A binder for this HTH arsR-type domain-containing protein from Actinomycetes had to match a chemically mixed site spread over helices, strands and loops. Arginines and a lysine offered positive charge, a tyrosine and aliphatic side chains offered nonpolar surface, and exposed backbone offered hydrogen bonds. Polar groups that give up their water need new partners, so covering such a surface is not enough.

Target sequence: MDAARLAQILSALGSEPRLRIIASLETESTHVSELARRLGMSRPLLYQHLNRLEAARLIESGLEQLGESRVRKHYWVAPFQLEITPDHIVRLINQE

Starting nanobody, numbered sequentially rather than by an antibody scheme: QVQLVESGGGLVQPGGSLRLSCAASGSTSGLILMGWYRQAPGEQRESVASMWFDGLTNYADSVKGRFTISRDNAKNTVALQMNSLKPEDTAVYYCHALRDTPEYLDEYWGQGTQVTVSS

Every structure and outcome here was computed, and none rests on a binding measurement.

At the start, the binder's Ile32 in CDR1 and Trp52, Phe53, Asp54 and Leu56 in CDR2 lay against the target helix carrying Tyr47, Gln48, Asn51 and Ala55. CDR3 reached the target's Ser33, Arg43 and Tyr47 and ran alongside its residues 69 to 72. Each variant was made from the baseline, the best design up to that point, and compared with it. All substitutions were in the binder.

## Variant 1: positions 100 and 106

In p.Asp100Trp + p.Asp106Leu, CDR3 gave up two acids. Asp100 had packed against the target's Arg43 and Tyr47, forming a salt bridge with the first and a hydrogen bond with the second, while Asp106 only grazed Ser69 and Arg70. The variant scored far below the baseline. No reliable binding pose emerged. Losing the polar partners of Asp100 was a plausible cause, although the two substitutions could not be separated.

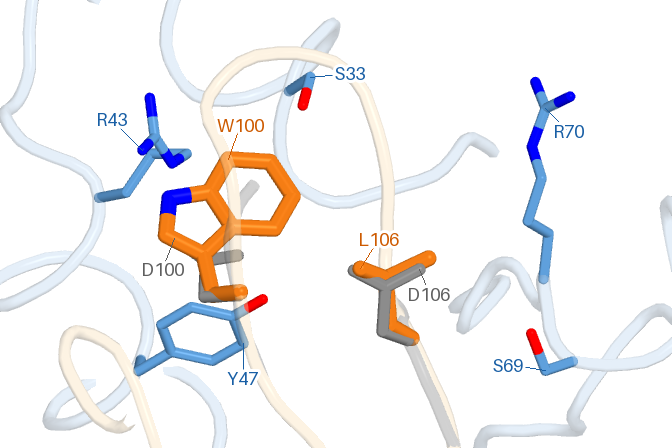
The p.Asp100Trp + p.Asp106Leu variant laid onto the earlier pose, with old side chains gray, new ones orange, and target residues including Arg43, Tyr47 and Arg70 blue. Here and below, any dashes link polar atoms that lie close in one sampled model; some don't hold up in repeat predictions, and the text doesn't count them.

## Variant 2: positions 56 and 101

The pair p.Leu56Tyr + p.Thr101Tyr replaced a CDR2 leucine resting on the target's Asn51 and Ala55 and a CDR3 threonine that brushed Ser33 and Arg43. It was predicted to strengthen binding and became the baseline. Each tyrosine kept its predecessor's contacts, and the binder's Glu103 gained a salt bridge to the target's Arg37. A broader ring on the helix may have helped, but neither substitution could be credited alone.

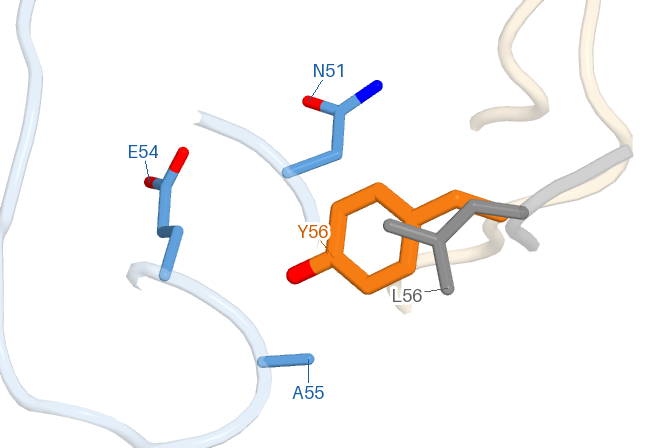
The p.Leu56Tyr substitution beside target Asn51, Glu54 and Ala55.

## Variant 3: position 105

The substitution p.Leu105Trp enlarged a CDR3 residue that packed against the target's Val71 and shared a backbone hydrogen bond with it. The calculation disfavored the change. Tryptophan kept both interactions, reached the target's Tyr47 and Lys73, and hydrogen-bonded to Tyr47. However, the binder's Trp52 lost Lys73, and Glu103 lost its backbone hydrogen bond to Arg72 while gaining a bond to Ser33. The large ring apparently won its contacts at its neighbors' expense.

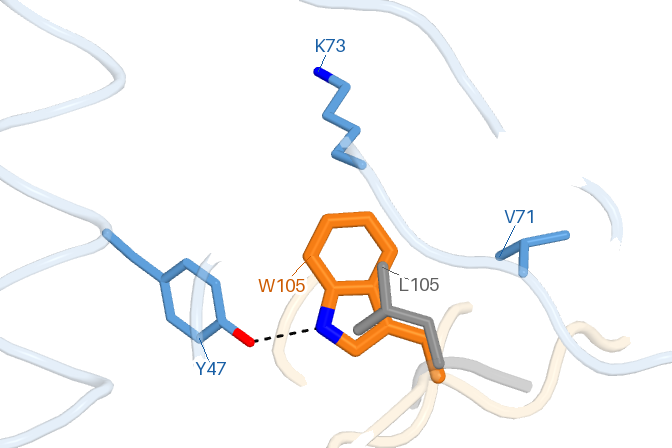
The p.Leu105Trp substitution among target Tyr47, Val71 and Lys73.

## Variant 4: position 105

With p.Leu105Arg, the same leucine against the target's Val71 became a long, positively charged residue. Binding was predicted to weaken sharply, and the nanobody could not be placed with confidence. Arginine probably suited this spot poorly because it brought charge to a nonpolar contact close to the target's Lys73.

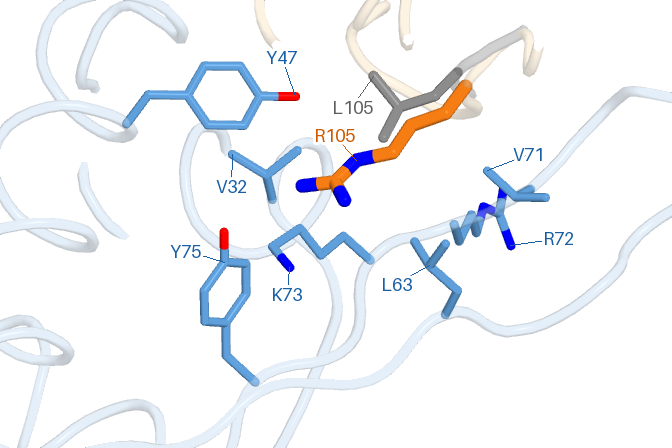
The p.Leu105Arg variant laid onto the earlier pose, near target Tyr47, Leu63, Val71 and Lys73.

## Variant 5: positions 104 and 105

Two CDR3 side chains shrank in p.Tyr104His + p.Leu105Ala. Tyr104 had lain against the target's Arg70 and hydrogen-bonded to it, and Leu105 had covered Val71. This variant scored well below the baseline. Histidine kept the packing without the hydrogen bond, whereas alanine kept the backbone bond without the packing. A new salt bridge from the binder's Asp106 to Arg70 did not compensate, suggesting that side-chain fit mattered along this strand.

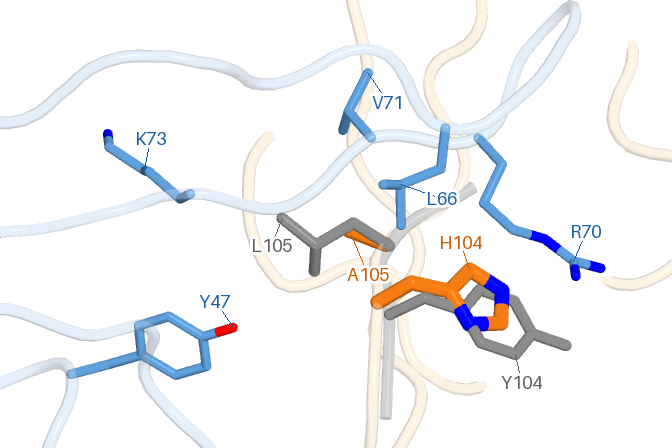
The p.Tyr104His + p.Leu105Ala substitutions with target Tyr47, Arg70 and Val71.

## Variant 6: positions 32 and 107

In p.Ile32Val + p.Glu107Gln, CDR1 lost a methyl group and CDR3 a negative charge. Ile32 had touched the target's Tyr47, while Glu107 touched Val71 and paired its backbone with that of Ser69. The calculation favored the pair, and both were carried forward. Val32 still met Tyr47, and Gln107 kept the backbone bond, though not the Val71 contact in this model. The binder's Phe53 now reached Gln48, and its Asp54 packed against and hydrogen-bonded to Asn51. CDR2 may have settled more closely on the helix, through either substitution or both.

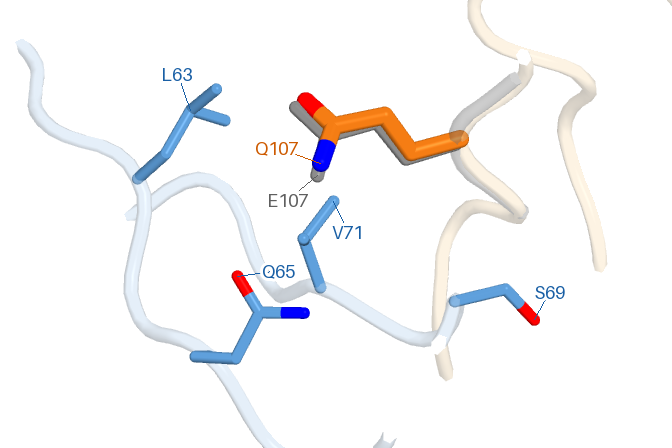
The p.Glu107Gln substitution near target Leu63, Gln65, Ser69 and Val71.

## Variant 7: position 99

The exchange p.Arg99Lys preserved the charge of a CDR3 residue with no lasting target contact. It scored level with the baseline and was not kept. Lysine also found no steady partner, and the binder's Pro102 lost its packing on the target's Arg43 at no evident cost.

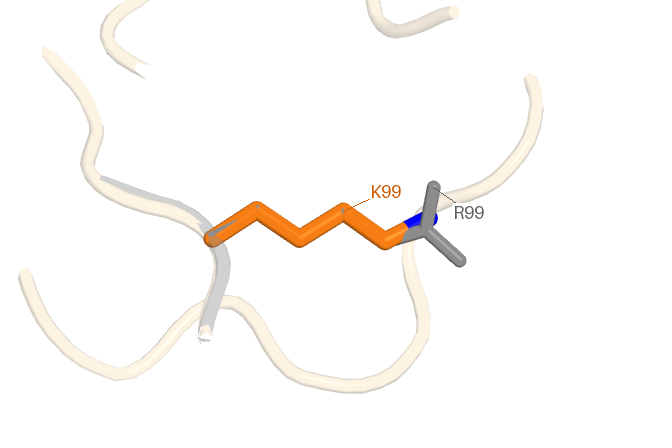
The p.Arg99Lys substitution, with no target residue close enough to be drawn.

## Variant 8: positions 101 and 104

Two CDR3 rings were replaced in p.Tyr101Pro + p.Tyr104Thr. Tyr101 had only skimmed the target's Ser33 and Arg43, whereas Tyr104 had packed against Arg70 and hydrogen-bonded to it. The pair was strongly disfavored by the calculation and gave no dependable pose. Proline may have distorted the loop, threonine may have been too short for Arg70, or both.

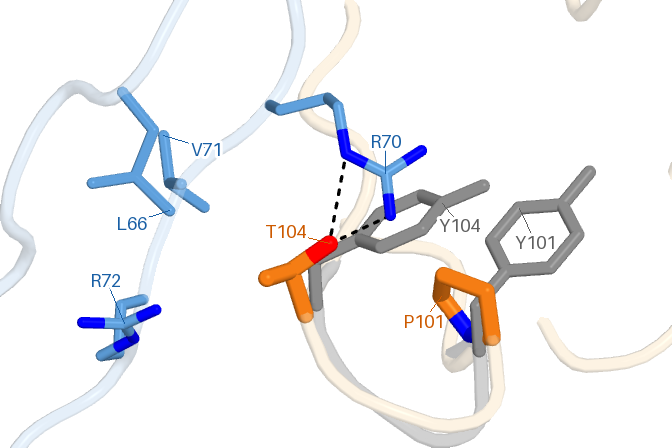
The p.Tyr101Pro + p.Tyr104Thr substitutions with target Leu66, Arg70, Val71 and Arg72.

## Variant 9: position 56

By this stage the binder's Tyr56 spanned the target's Asn51, Glu54 and Ala55, and p.Tyr56Thr shortened it. This was predicted to weaken binding. Threonine reached only Asn51. The binder's Trp52 gained a hydrogen bond to Asn51, but Val32 lost Tyr47, Phe53 lost Pro44 and Gln48, and the binder's Lys64 came near the like-charged target Arg57. The tyrosine thus seemed to help seat its neighbors on the helix.

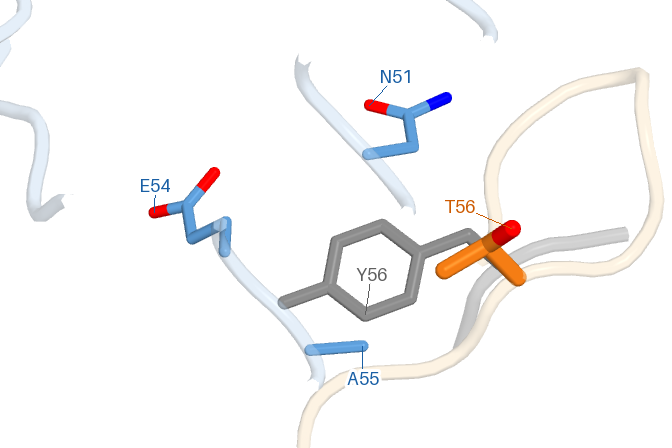
The p.Tyr56Thr substitution beside target Asn51, Glu54 and Ala55.

## Variant 10: positions 100 and 106

The variant p.Asp100Ile + p.Asp106Tyr replaced the aspartate bonded to the target's Arg43 and Tyr47, along with the one at the fringe of Ser69 and Arg70. It scored far below the baseline, with no trustworthy pose. Isoleucine can form neither a salt bridge nor a side-chain hydrogen bond, which again implicated position 100, although position 106 had again changed with it.

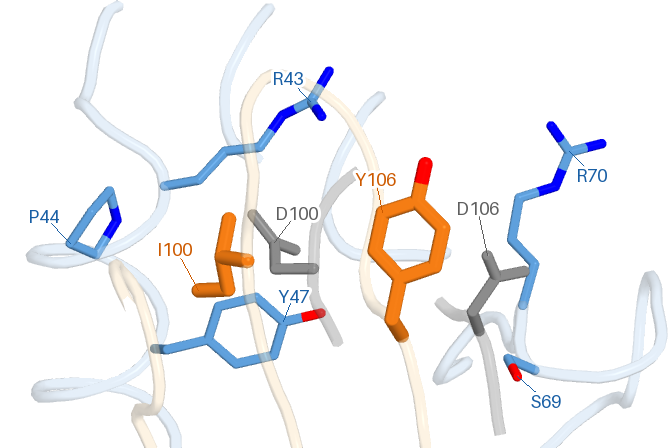
The p.Asp100Ile + p.Asp106Tyr substitutions with target Arg43, Tyr47, Ser69 and Arg70.

## Variant 11: positions 53 and 98

In p.Phe53Tyr + p.Leu98Val, a hydroxyl was added to the CDR2 ring lying on the target's Pro44, Tyr47 and Gln48, and a CDR3 leucine in faint contact with Leu63 and Val71 was shortened. These conservative substitutions were predicted to weaken binding greatly. The pose became uncertain, so contacts offered no explanation. The hydroxyl may have lacked room, or Leu98 may have supported the shape of CDR3.

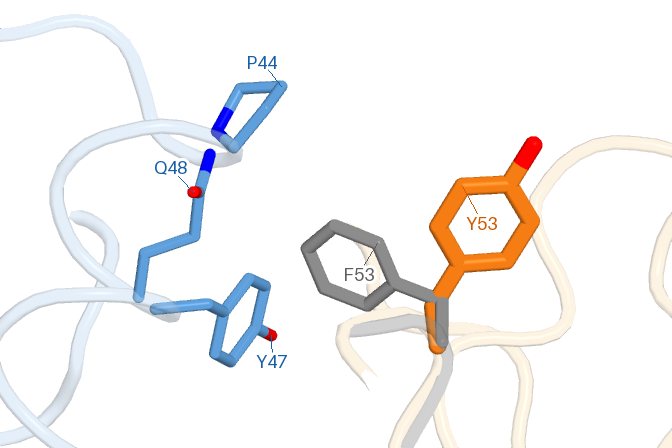
The p.Phe53Tyr substitution laid onto the earlier pose, beside target Pro44, Tyr47 and Gln48.

## Variant 12: position 101

The substitution p.Tyr101Arg put a positive charge where tyrosine had made only glancing contact with the target's Ser33 and Arg43. It scored above the baseline and replaced it. Arginine touched the same residues just as lightly, and the binder's Pro102 lost its packing on Arg43. The contacts did not explain the gain.

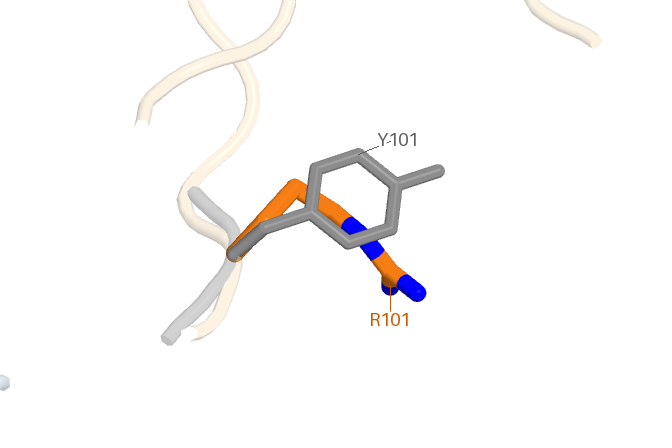
The p.Tyr101Arg substitution, with no target residue near enough to be shown.

## Variant 13: position 99

On the new baseline, p.Arg99Lys again replaced an arginine that had no steady target contact. Predicted binding was essentially unchanged, and arginine stayed. Lysine likewise made no lasting contact, so either basic residue appeared acceptable here.

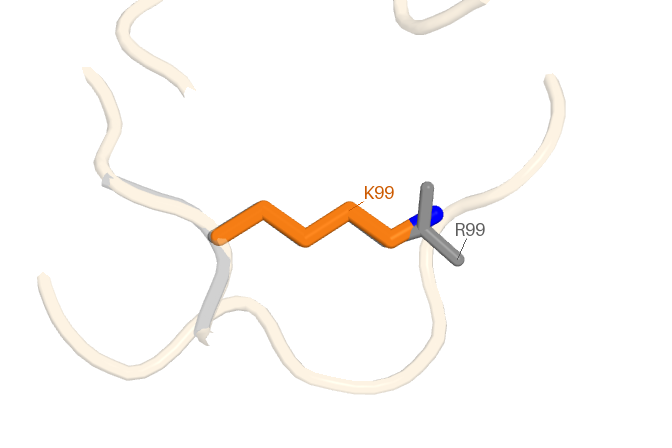
The p.Arg99Lys substitution, with no target residue within drawing distance.

## Variant 14: positions 103 and 105

The pair p.Glu103Leu + p.Leu105Val altered two CDR3 contacts. Glu103 had formed a salt bridge to the target's Arg37 and backbone hydrogen bonds with Ser33 and Arg72, while Leu105 engaged Val71. The calculation heavily disfavored the result. Valine preserved the interactions with Val71, but Leu103 merely brushed His31, Ser33 and Arg72. In CDR2, Asp54 lost the target's Asn51 and Tyr56 lost Glu54. The missing glutamate was the likelier cause, though it was not tested alone.

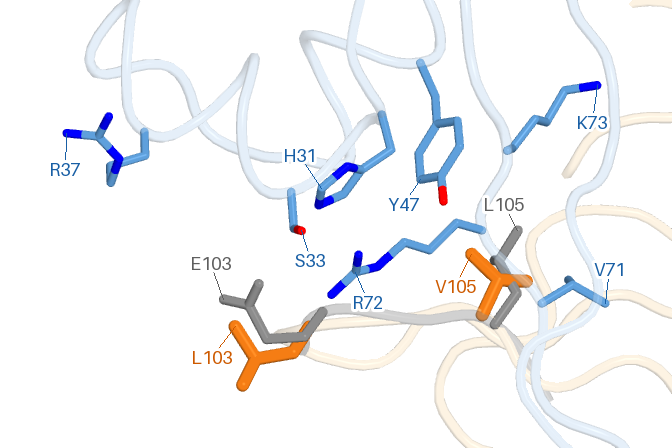
The p.Glu103Leu + p.Leu105Val substitutions with target Ser33, Arg37, Val71 and Arg72.

## Variant 15: positions 56 and 102

In p.Tyr56Trp + p.Pro102Leu, a larger ring replaced the tyrosine on the target's Asn51, Glu54 and Ala55, and leucine replaced a CDR3 proline that hardly met Ser33 and Arg43. The variant scored below the baseline. Trp56 traded Glu54 for the target's Arg52, and Leu102 packed against Arg43. The binder's Trp52 and Glu103 gained hydrogen bonds to Asn51 and Ser33, respectively, but Phe53 lost Gln48 and Asp54 lost Asn51. Either substitution may have shifted CDR2 out of its better fit.

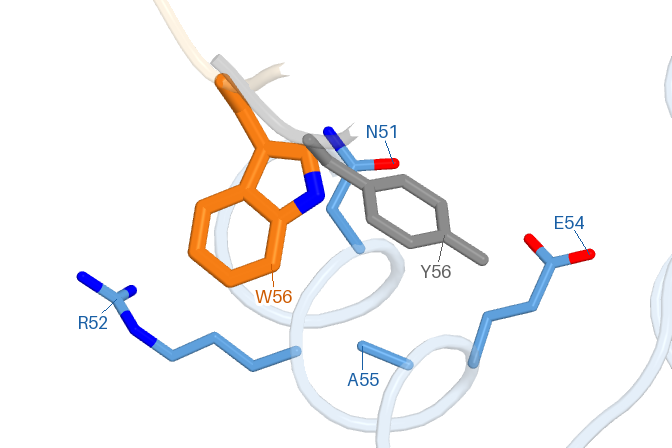
The p.Tyr56Trp substitution beside target Asn51, Arg52, Glu54 and Ala55.

## Variant 16: positions 56 and 104

With p.Tyr56Phe + p.Tyr104Asp, the ring on the target's Asn51, Glu54 and Ala55 lost its hydroxyl, and the ring packed and hydrogen-bonded against Arg70 became an acid. Binding was predicted to weaken. Asp104 touched Leu66 and formed a salt bridge to Arg70, but the binder's Arg101 also came close to that positive charge. Phe56 no longer reached Glu54, and the binder's Phe53 and Asp54 again lost Gln48 and Asn51. The new salt bridge apparently could not offset these changes.

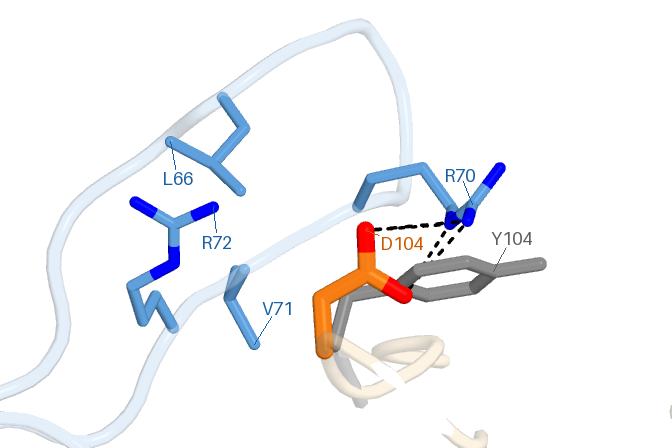
The p.Tyr104Asp substitution with target Leu66, Arg70, Val71 and Arg72.

## Variant 17: positions 100 and 105

The variant p.Asp100Asn + p.Leu105Met neutralized the aspartate bonded to the target's Arg43 and Tyr47 and lengthened the leucine on Val71. It scored much lower than the baseline. Asn100 kept its interactions with Tyr47 but lost Arg43, which instead formed backbone hydrogen bonds with the binder's Arg101 and Pro102. Met105 kept the backbone bond to Val71 but packed against Tyr47 and Lys73 instead. CDR2 lost contacts with Gln48 and a hydrogen bond to Asn51. The lost charge and the displaced packing could both have contributed.

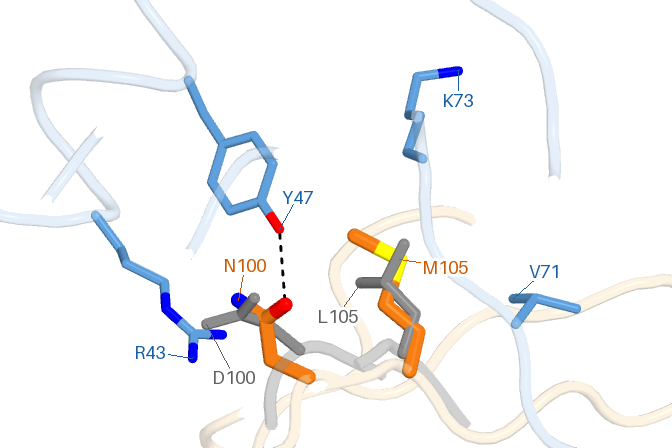
The p.Asp100Asn + p.Leu105Met substitutions with target Arg43, Tyr47, Val71 and Lys73.

## The resulting design

The best design was variant 12, which differed from the start by p.Ile32Val + p.Leu56Tyr + p.Thr101Arg + p.Glu107Gln. It scored far above the starting nanobody, and its interface was predicted with confidence.

Final sequence: QVQLVESGGGLVQPGGSLRLSCAASGSTSGLVLMGWYRQAPGEQRESVASMWFDGYTNYADSVKGRFTISRDNAKNTVALQMNSLKPEDTAVYYCHALRDRPEYLDQYWGQGTQVTVSS

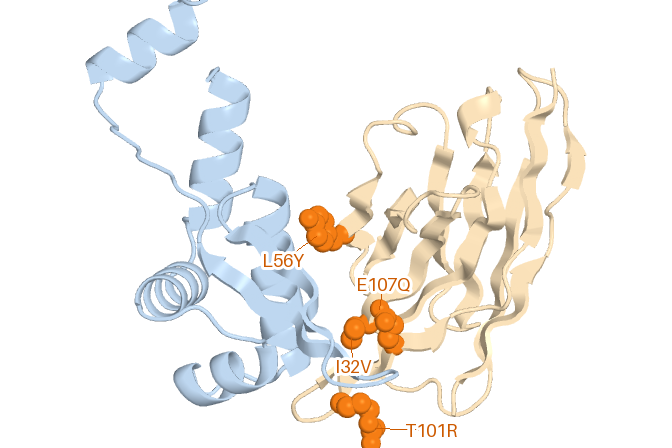
The whole final complex, with the target pale blue, the binder pale orange and side chains that differ from the start as orange spheres.

## What the predictions favored

On the helix, the predictions favored a nonpolar cluster of binder Val32, Trp52 and Phe53 around the target's Tyr47, with Asp54 hydrogen-bonded to Asn51. At binder position 56 they favored tyrosine, the only residue tried there that reached the target's Glu54.

In CDR3, they favored acids facing arginines: binder Asp100 at the target's Arg43 and Glu103 at Arg37. They also favored Tyr104 against Arg70, although the evidence for all three came from paired substitutions. Binder Leu105 and Gln107 paired their backbones with the target's Val71 and Ser69, and position 105 appeared to need a medium-sized nonpolar side chain shaped to cover Val71. Arginine was preferred to tyrosine at position 101 for unclear reasons, and position 99 accepted arginine or lysine.

The predictions argued against bulk or positive charge at 105, a small residue at 56, and removal of the acids at 100 and 103. They also cautioned against valuing a new contact that came at the cost of the existing fit.